# Mutating a helical minibinder against a DUF5666 domain-containing protein

The target was a DUF5666 domain-containing protein from Pseudomonadota, possibly a single domain of it.

Target sequence: MKTRLHLSLAGFALAAVGAGFSIPSLAHHAFAAEFDSSKPLVIQGAVTKVRLVNPHSWIYLDVKNRDGSVTNWGFEFGTPSSLKASGLTRADVAVGTKVKIAGFRAKNGGAFGYAGALALPDGRKIKTGGAPDAPTPSF

Starting binder, 67 residues: MTIRERFEELLRENLANSPDTLEAALLILEVLRDYLLSKAGSEEAKAEVRRLYEEFKRRIEEYYAAQ

In silico complex, binder last:
Amino acid sequence: MKTRLHLSLAGFALAAVGAGFSIPSLAHHAFAAEFDSSKPLVIQGAVTKVRLVNPHSWIYLDVKNRDGSVTNWGFEFGTPSSLKASGLTRADVAVGTKVKIAGFRAKNGGAFGYAGALALPDGRKIKTGGAPDAPTPSF
Amino acid sequence: MTIRERFEELLRENLANSPDTLEAALLILEVLRDYLLSKAGSEEAKAEVRRLYEEFKRRIEEYYAAQ
């Protein structure tokens, strides 16, 4: 059963020769390589920086911890075009905006994650993930 | 680890920053419920997740009512 799925990987390697031409799609599926779907994260903070770039954008938040200290968190989210299609404008995430993120933590720990959804102060909830292999958290 | 222990672990991790309002705390609980439902492998596991959600919702509501 599971071992047979593992063993058929050798036969699948011959088929993967054709799949090699889909390298950009495989790179976009890197969610499982960098983020941990067993570690859901719901977090809120004030935006400190936004980088709208391909193949995926970044948003950074100052998150106040229970002890009063502040940790700056970084989150990967979608491409500029996918975020625009979801209704997100640059003004919606201006520095200082308080937002909530539902997503997943990075595998290697630290203050990094994947932002699957963003909740804005005006009540809008935006799907922000760009990785097709990522689970879709919802607000 | 039991479903209860897992749910409690996720709650501790995600409520550590103590949301200001009941509504914010319940939003976190709902996201974690939906996550655990998506990972549940049986109807029995899903039923346990839903039962725990209602238990934790009640406790969260009582906490904020007492503030």
């Amino acid at each position: 059963m599971k071992t047979r799925l593992h063993l058929s990987l050798a036969g699948f390697a011959l088929a993967a020769v054709g799949a090699g031409f889909s390298i950009p799609s495989l790179a976009h599926h890197a969610f499982a390589a960098e983020f941990d779907s067993s570690k859901p994260l719901v977090i809120q903070g004030a935006v400190t920086k936004v980088r709208l770039v391909n193949p995926h954008s970044w948003i950074y938040l100052d998150v106040k911890n229970r002890d009063g200290s502040v940790t700056n968190w970084g989150f990967e989210f979608g491409t500029p075009s996918s975020l625009k299609a979801s209704g997100l404008t640059r003004a919606d995430v201006a520095v200082g905006t308080k937002v909530k993120i539902a997503g997943f933590r990075a595998k290697n720990g630290g203050a990094f994650g994947y932002a699957g959804a963003l909740a804005l102060p005006d009540g809008r909830k935006i799907k922000t993930g760009g990785a097709p292999d990522a689970p879709t958290p919802s607000f | 680890m039991t479903i209860r222990e897992r749910f409690e672990e996720l709650l501790r991790e995600n409520l550590a920053n103590s949301p200001d309002t009941l509504e914010a705390a319940l939003l976190i609980l709902e996201v974690l419920r939906d996550y655990l439902l998506s990972k549940a492998g049986s109807e029995e596991a899903k039923a346990e997740v839903r039962r725990l959600y209602e238990e934790f919702k009640r406790r969260i509501e009582e906490y904020y009512a007492a503030q």

The site comprised target strands bearing Pro40, Val42, Lys100 and Phe104, flanked by loops bearing Ser37, Ser38, Arg66 and Phe139. The binder met it with its first two helices. All structures were modelled, and every effect came from comparing those models rather than from measurement. Each design added binder mutations to the best design so far and was judged against it.

## 1. Leu27Ser, Leu32Ala and Lys39His

In helix 2, Leu27 rested against the target's Lys100 and Phe139, Leu32 lay on its Pro40, and Lys39 grazed its Ser37. Predicted affinity was much lower, and the model could not place the binder reliably. Shrinking both leucines probably removed nonpolar packing, though the histidine may also have mattered.

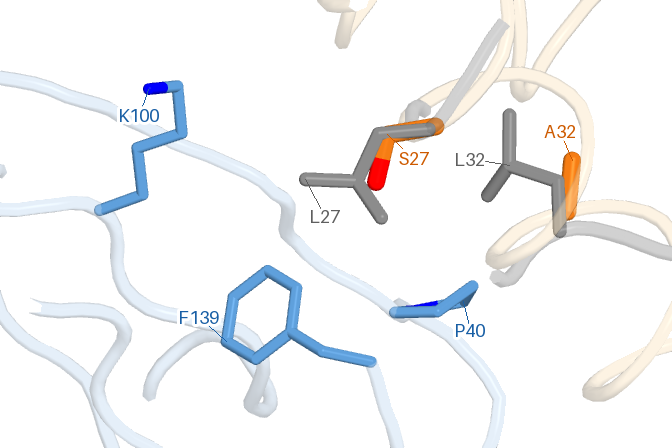
Leu27Ser and Leu32Ala beside target Pro40, Lys100 and Phe139, with old side chains gray, new ones orange and target residues blue. Here and below, any dashes link polar atoms that lie close in one sampled model; the text counts only contacts that most of the models share.

## 2. Lys39Gln

This design changed only the binder's Lys39, with its light contact to target Ser37. The mutation was predicted to be strongly beneficial and was carried forward. Gln39 made no lasting contact with the target, so the contacts did not explain the gain. Removing a positive charge at the interface edge may have helped.

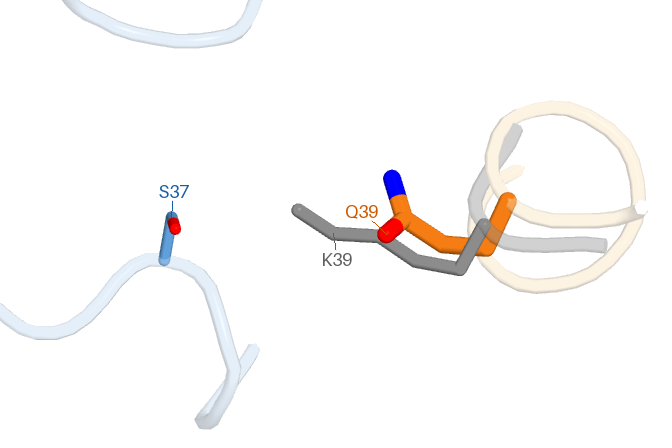
Lys39Gln near target Ser37.

## 3. Asp20Tyr

Asp20, in the loop between helices 1 and 2, brushed the target's Gln44. With tyrosine there, predicted affinity fell sharply and no dependable binding mode emerged. So faint a contact hardly accounted for this; perhaps the loop could not accommodate a bulky ring.

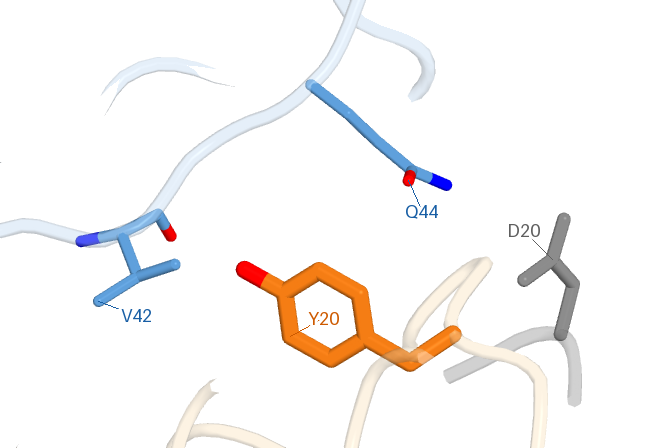
Asp20Tyr with target Val42 and Gln44.

## 4. Asn14His and Asp20Glu

Asn14 in helix 1 hydrogen-bonded to the backbone of target Pro40 and Val42, while Asp20 skimmed target Gln44. The pair was predicted to be highly deleterious, leaving the binder's position uncertain. An asparagine amide can both donate and accept hydrogen bonds along a strand edge, and histidine may not have matched that geometry. The glutamate's share was unknown.

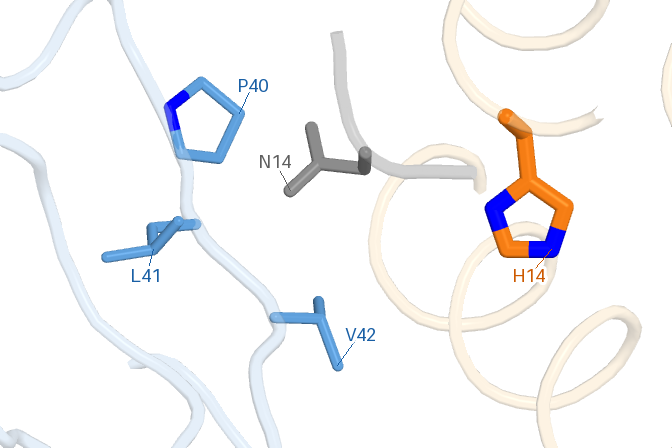
Asn14His facing target Pro40, Leu41 and Val42.

## 5. Ser18Pro

The binder's loop residue Ser18 had no persistent contact with the target. Proline gave a far lower predicted affinity and no credible complex. Since proline restricts the backbone and lacks an amide hydrogen, it may have distorted the loop.

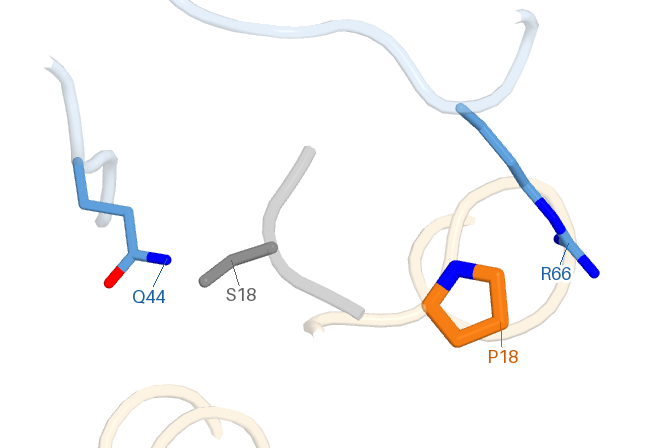
Ser18Pro near target Gln44 and Arg66.

## 6. Arg6Tyr, Leu10Ile and Asn14Gln

Along helix 1, Arg6 hydrogen-bonded to the backbone of target Ser38, Leu10 covered target Pro40, and Asn14 bonded to the strand's backbone. Together the mutations were predicted to be severely deleterious, and the docking became unreliable. Even similar side chains differ in branching or reach, which could have upset this row of contacts.

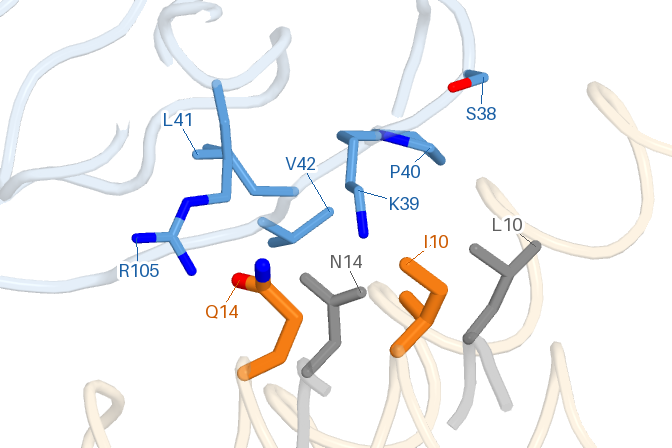
Asn14Gln and Leu10Ile alongside target Ser38, Pro40 and Val42.

## 7. Arg6Thr, Ala16Lys and Leu32Met

Arg6 reached the backbone of target Ser38, Ala16 at the end of helix 1 just met target Arg66, and Leu32 sat on target Pro40. Predicted affinity dropped steeply, with no trustworthy placement. Threonine was probably too short for arginine's hydrogen bond, and Lys16 may have been repelled by target Arg66, but neither was tested alone.

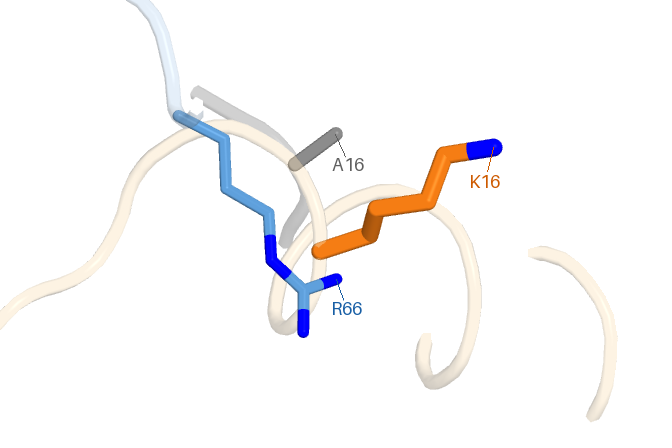
Ala16Lys next to target Arg66.

## 8. Ala24Glu and Tyr35His

In helix 2, Ala24 lightly touched target Gln44. Tyr35 hydrogen-bonded to the backbone of target Ser37 and lay against target Pro40 and Phe104. This design's predicted affinity was much lower.

The binder shifted. Glu24 gained a hydrogen bond to target Gln44, and Glu13 a salt bridge to target Lys39, but His35 kept only the Pro40 contact. Leu27 also left target Lys100, and Val31 left target Phe139. The new polar contacts apparently could not replace the lost packing and tyrosine hydrogen bond.

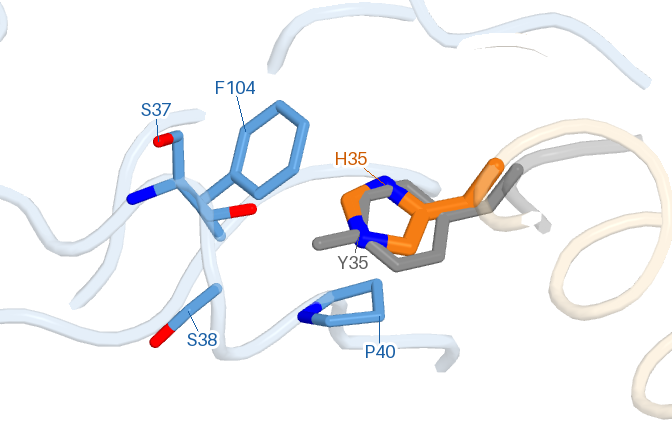
Tyr35His among target Ser37, Ser38, Pro40 and Phe104.

## 9. Leu10Trp and Asn14Leu

Leu10 packed against target Pro40, one helical turn from Asn14 and its bonds to the target backbone. The mutations were predicted to be strongly deleterious, and the model found no convincing arrangement. A leucine side chain cannot hydrogen-bond, and tryptophan may have crowded the proline.

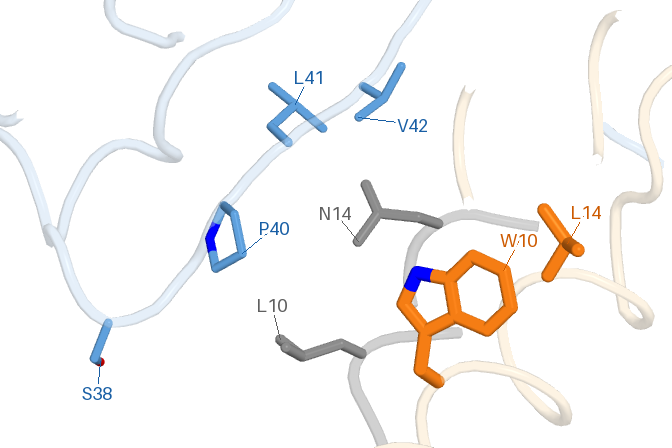
Leu10Trp and Asn14Leu opposite target Pro40 and Val42.

## 10. Leu27Tyr, Ile28Ala and Val31Glu

These helix 2 residues formed a nonpolar patch, with Leu27 on target Lys100 and Phe139, Ile28 on target Val42, and Val31 on both Val42 and Phe139. Replacing them left predicted affinity far lower and the complex poorly defined. Burying glutamate against nonpolar residues was plausibly costly, as was reshaping its neighbours.

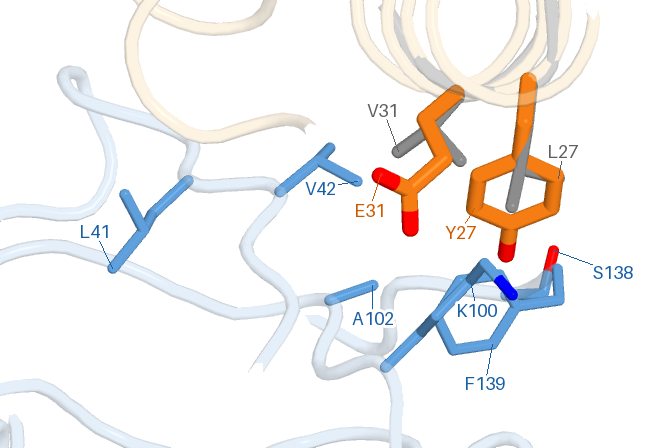
Val31Glu and Leu27Tyr with target Val42, Lys100 and Phe139.

## 11. Asn14Ile, Asn17Leu and Ile28Leu

Asn14 bonded to the target backbone, Asn17 in helix 1 skirted target Val63, Lys64 and Asn65, and Ile28 leaned on target Val42. Predicted affinity again fell heavily, without a reliable docking. Isoleucine could not supply Asn14's side-chain hydrogen bonds, a likely cause, although the other mutations could have contributed.

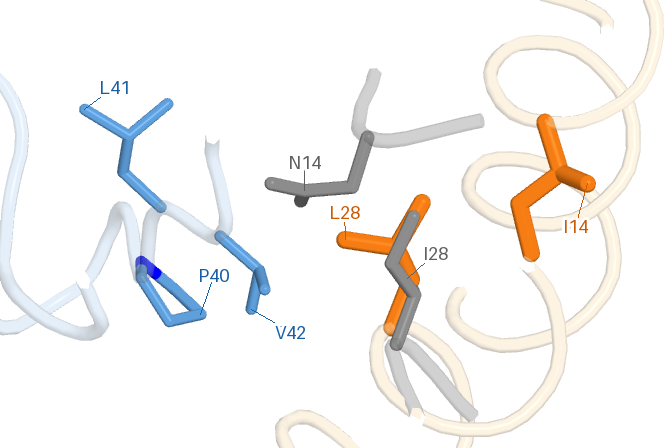
Ile28Leu and Asn14Ile near target Pro40, Leu41 and Val42.

## 12. Leu27Trp and Ile28Phe

Leu27 contacted target Lys100 and Phe139, and Ile28 contacted target Val42. The aromatic pair was predicted to be markedly deleterious.

Trp27 kept its partners and added target Val42 and Ile43, while Phe28 stayed on Val42. The binder moved, and its loop picked up contacts with target Gln44 and Arg66. The larger rings may have pushed the helix out of its preferred seat, so more contact did not mean a better fit.

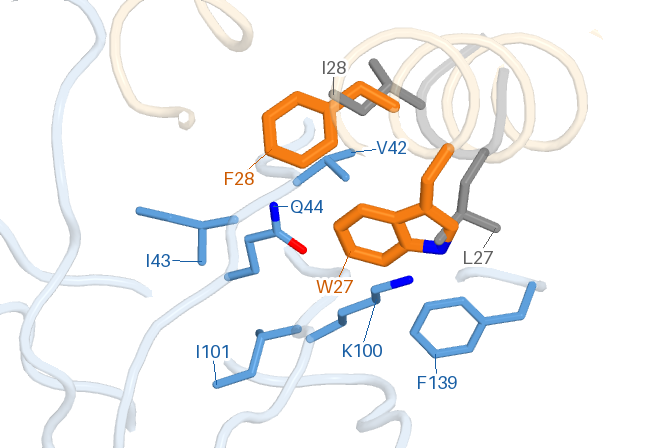
Leu27Trp and Ile28Phe against target Val42, Ile43, Lys100 and Phe139.

## 13. Asn17Tyr, Asp20Gln and Asp34Asn

All three positions were peripheral: Asn17 grazed target Val63, Lys64 and Asn65, Asp20 grazed target Gln44, and Asp34 in helix 2 grazed target Ser138. Predicted affinity was higher, and this became the best design so far.

Tyr17 packed against target Leu41, Ile43 and Trp73 and hydrogen-bonded to target Arg105. Gln20 lay against target Arg66, and Asn34 hydrogen-bonded to target Ser138, including its backbone. Pro19 and Leu27 also gained contacts with target Gln44 and Val42, respectively. Unlike a charged aspartate, asparagine can donate hydrogen bonds, which may have suited Ser138, but no single mutation could be credited.

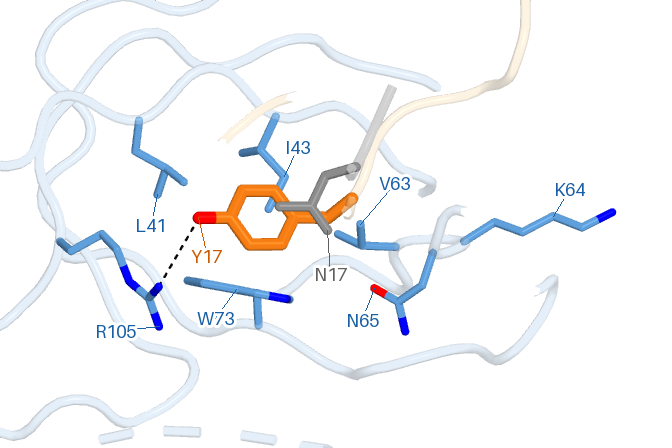
Asn17Tyr with target Leu41, Ile43, Trp73 and Arg105.

## 14. Ile28Val

Ile28 rested on target Val42. Shortening it by one carbon was predicted to be neutral, and isoleucine was retained. Val28 still touched Val42, although Ala16 lost a backbone hydrogen bond to target Arg66. A smaller branched side chain seemed sufficient here.

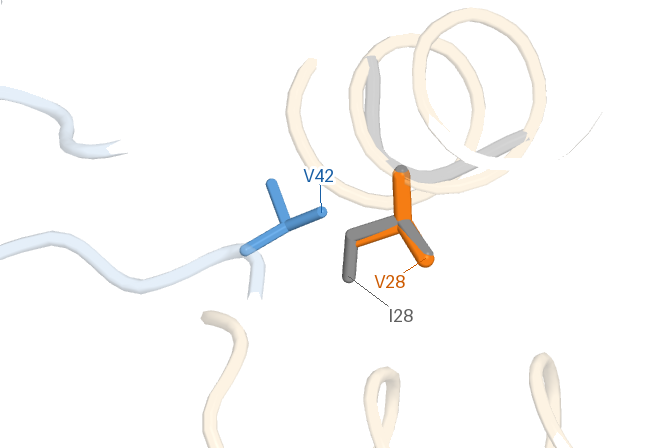
Ile28Val beside target Val42.

## 15. Tyr17Lys, Ala47Glu and Tyr64Phe

Tyr17 lay against target Leu41, Ile43 and Trp73 and bonded to target Arg105, whereas Ala47 and Tyr64 in helix 3 had no stable target contacts. The combination was predicted to be very deleterious, and the binder's placement became doubtful. Lysine may have been unwelcome near Arg105, or the helix 3 mutations may have disturbed the binder's fold.

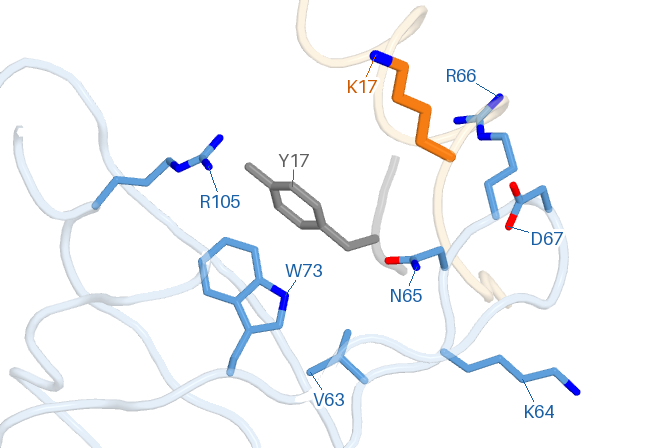
Tyr17Lys near target Trp73 and Arg105.

## 16. Tyr17Asn and Gln20Gly

This design restored asparagine in place of Tyr17, which spanned target Leu41, Ile43, Trp73 and Arg105, and removed the Gln20 side chain that lay on target Arg66. The pair was predicted to be beneficial, giving a new best design so far.

Asn17 touched only target Ile43 and Gly20 made no regular contact, but Ser18 gained a backbone-to-backbone hydrogen bond with target Arg66. Glycine's flexibility may have let the loop settle there. The tyrosine's broad contacts were evidently dispensable.

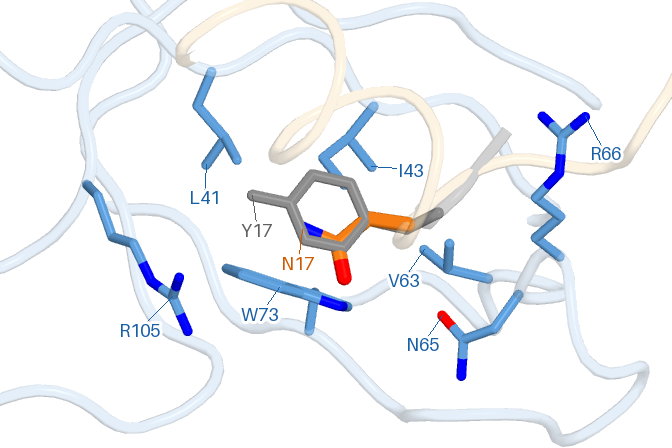
Tyr17Asn among target Leu41, Ile43, Trp73 and Arg105.

## 17. Leu27Ala, Ile28Ala and Leu32Met

Leu27 now spanned target Val42, Lys100 and Phe139, with Ile28 on target Val42 and Leu32 on target Pro40. Much lower predicted affinity followed, and no well-defined complex formed. The alanines probably hollowed out the nonpolar patch, while the methionine's effect could not be separated.

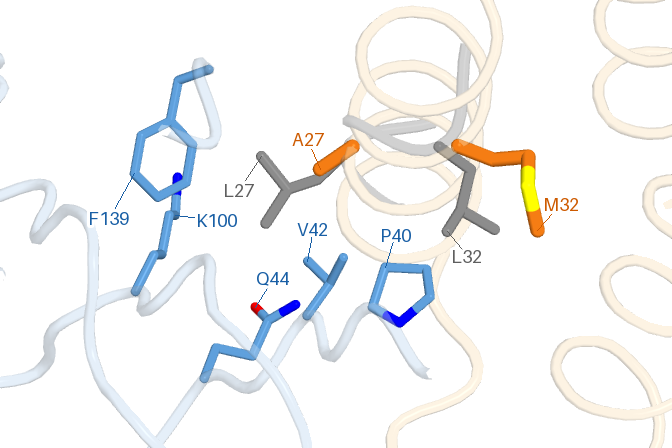
Leu27Ala and Leu32Met facing target Pro40, Val42, Lys100 and Phe139.

## 18. Glu13Gln and Ala16Glu

In helix 1, Glu13 formed a salt bridge with target Lys39, and Ala16 shared a backbone hydrogen bond with target Arg66. Predicted affinity was far lower. The binder shifted, Gln13 had no consistent partner, and Glu16 only brushed Arg66. Losing both interactions may have loosened the helix, and placing an acid near the arginine did not compensate.

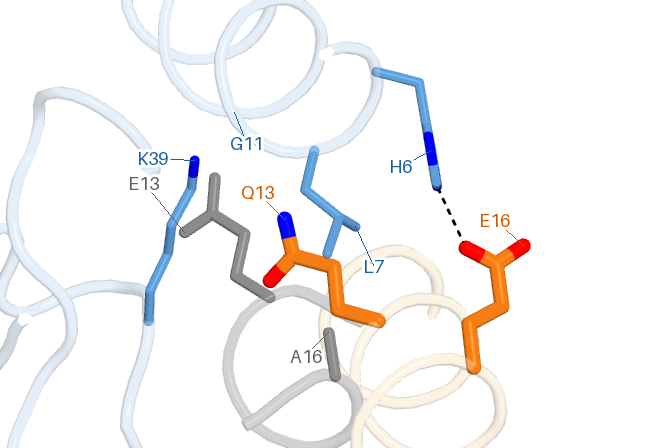
Ala16Glu and Glu13Gln, with target His6, Leu7, Gly11 and Lys39.

## What the predictions favor

Design 16 was the best overall, with a confidently modelled interface and much higher predicted affinity than the start. It retained Asp20Gly, Asp34Asn and Lys39Gln.

Final sequence: MTIRERFEELLRENLANSPGTLEAALLILEVLRNYLLSQAGSEEAKAEVRRLYEEFKRRIEEYYAAQ

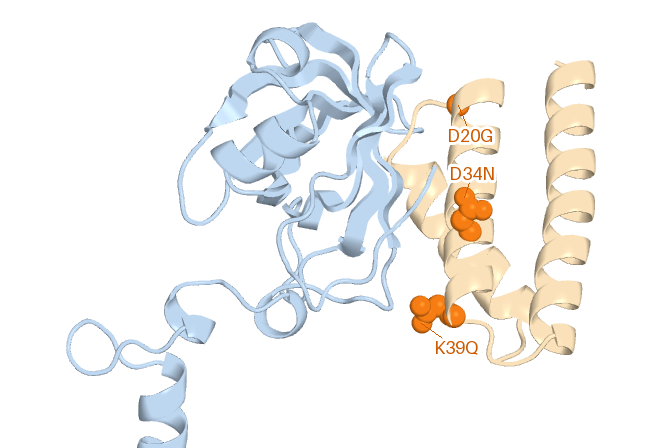
The final complex, with the target pale blue, the binder pale orange and side chains differing from the start as orange spheres.

The predictions favored medium-sized aliphatic side chains at the centre: binder Leu10 and Leu32 on target Pro40, and Leu27, Ile28 and Val31 across target Val42 and Phe139. Valine also served at position 28. Designs that put alanine, polar residues or large rings here fared poorly, though always with several mutations at once.

Around this centre, the favored binder hydrogen-bonded to the target backbone: Arg6 to Ser38, Asn14 to Pro40 and Val42, Asn34 to Ser138, and Tyr35 to Ser37, with its ring also covering Pro40 and Phe104. Every design replacing Asn14 had much lower predicted affinity, although none changed it alone. Binder Glu13 and Glu23 supplied acidic partners for target Lys39 and Lys100.

At the edges, the predictions favored neutral glutamine over lysine at binder position 39, and small side chains at positions 16, 18 and 20, with the backbone of Ala16 and Ser18 meeting target Arg66. They argued against proline at 18, tyrosine at 20, and extra contacts gained by displacing the binder.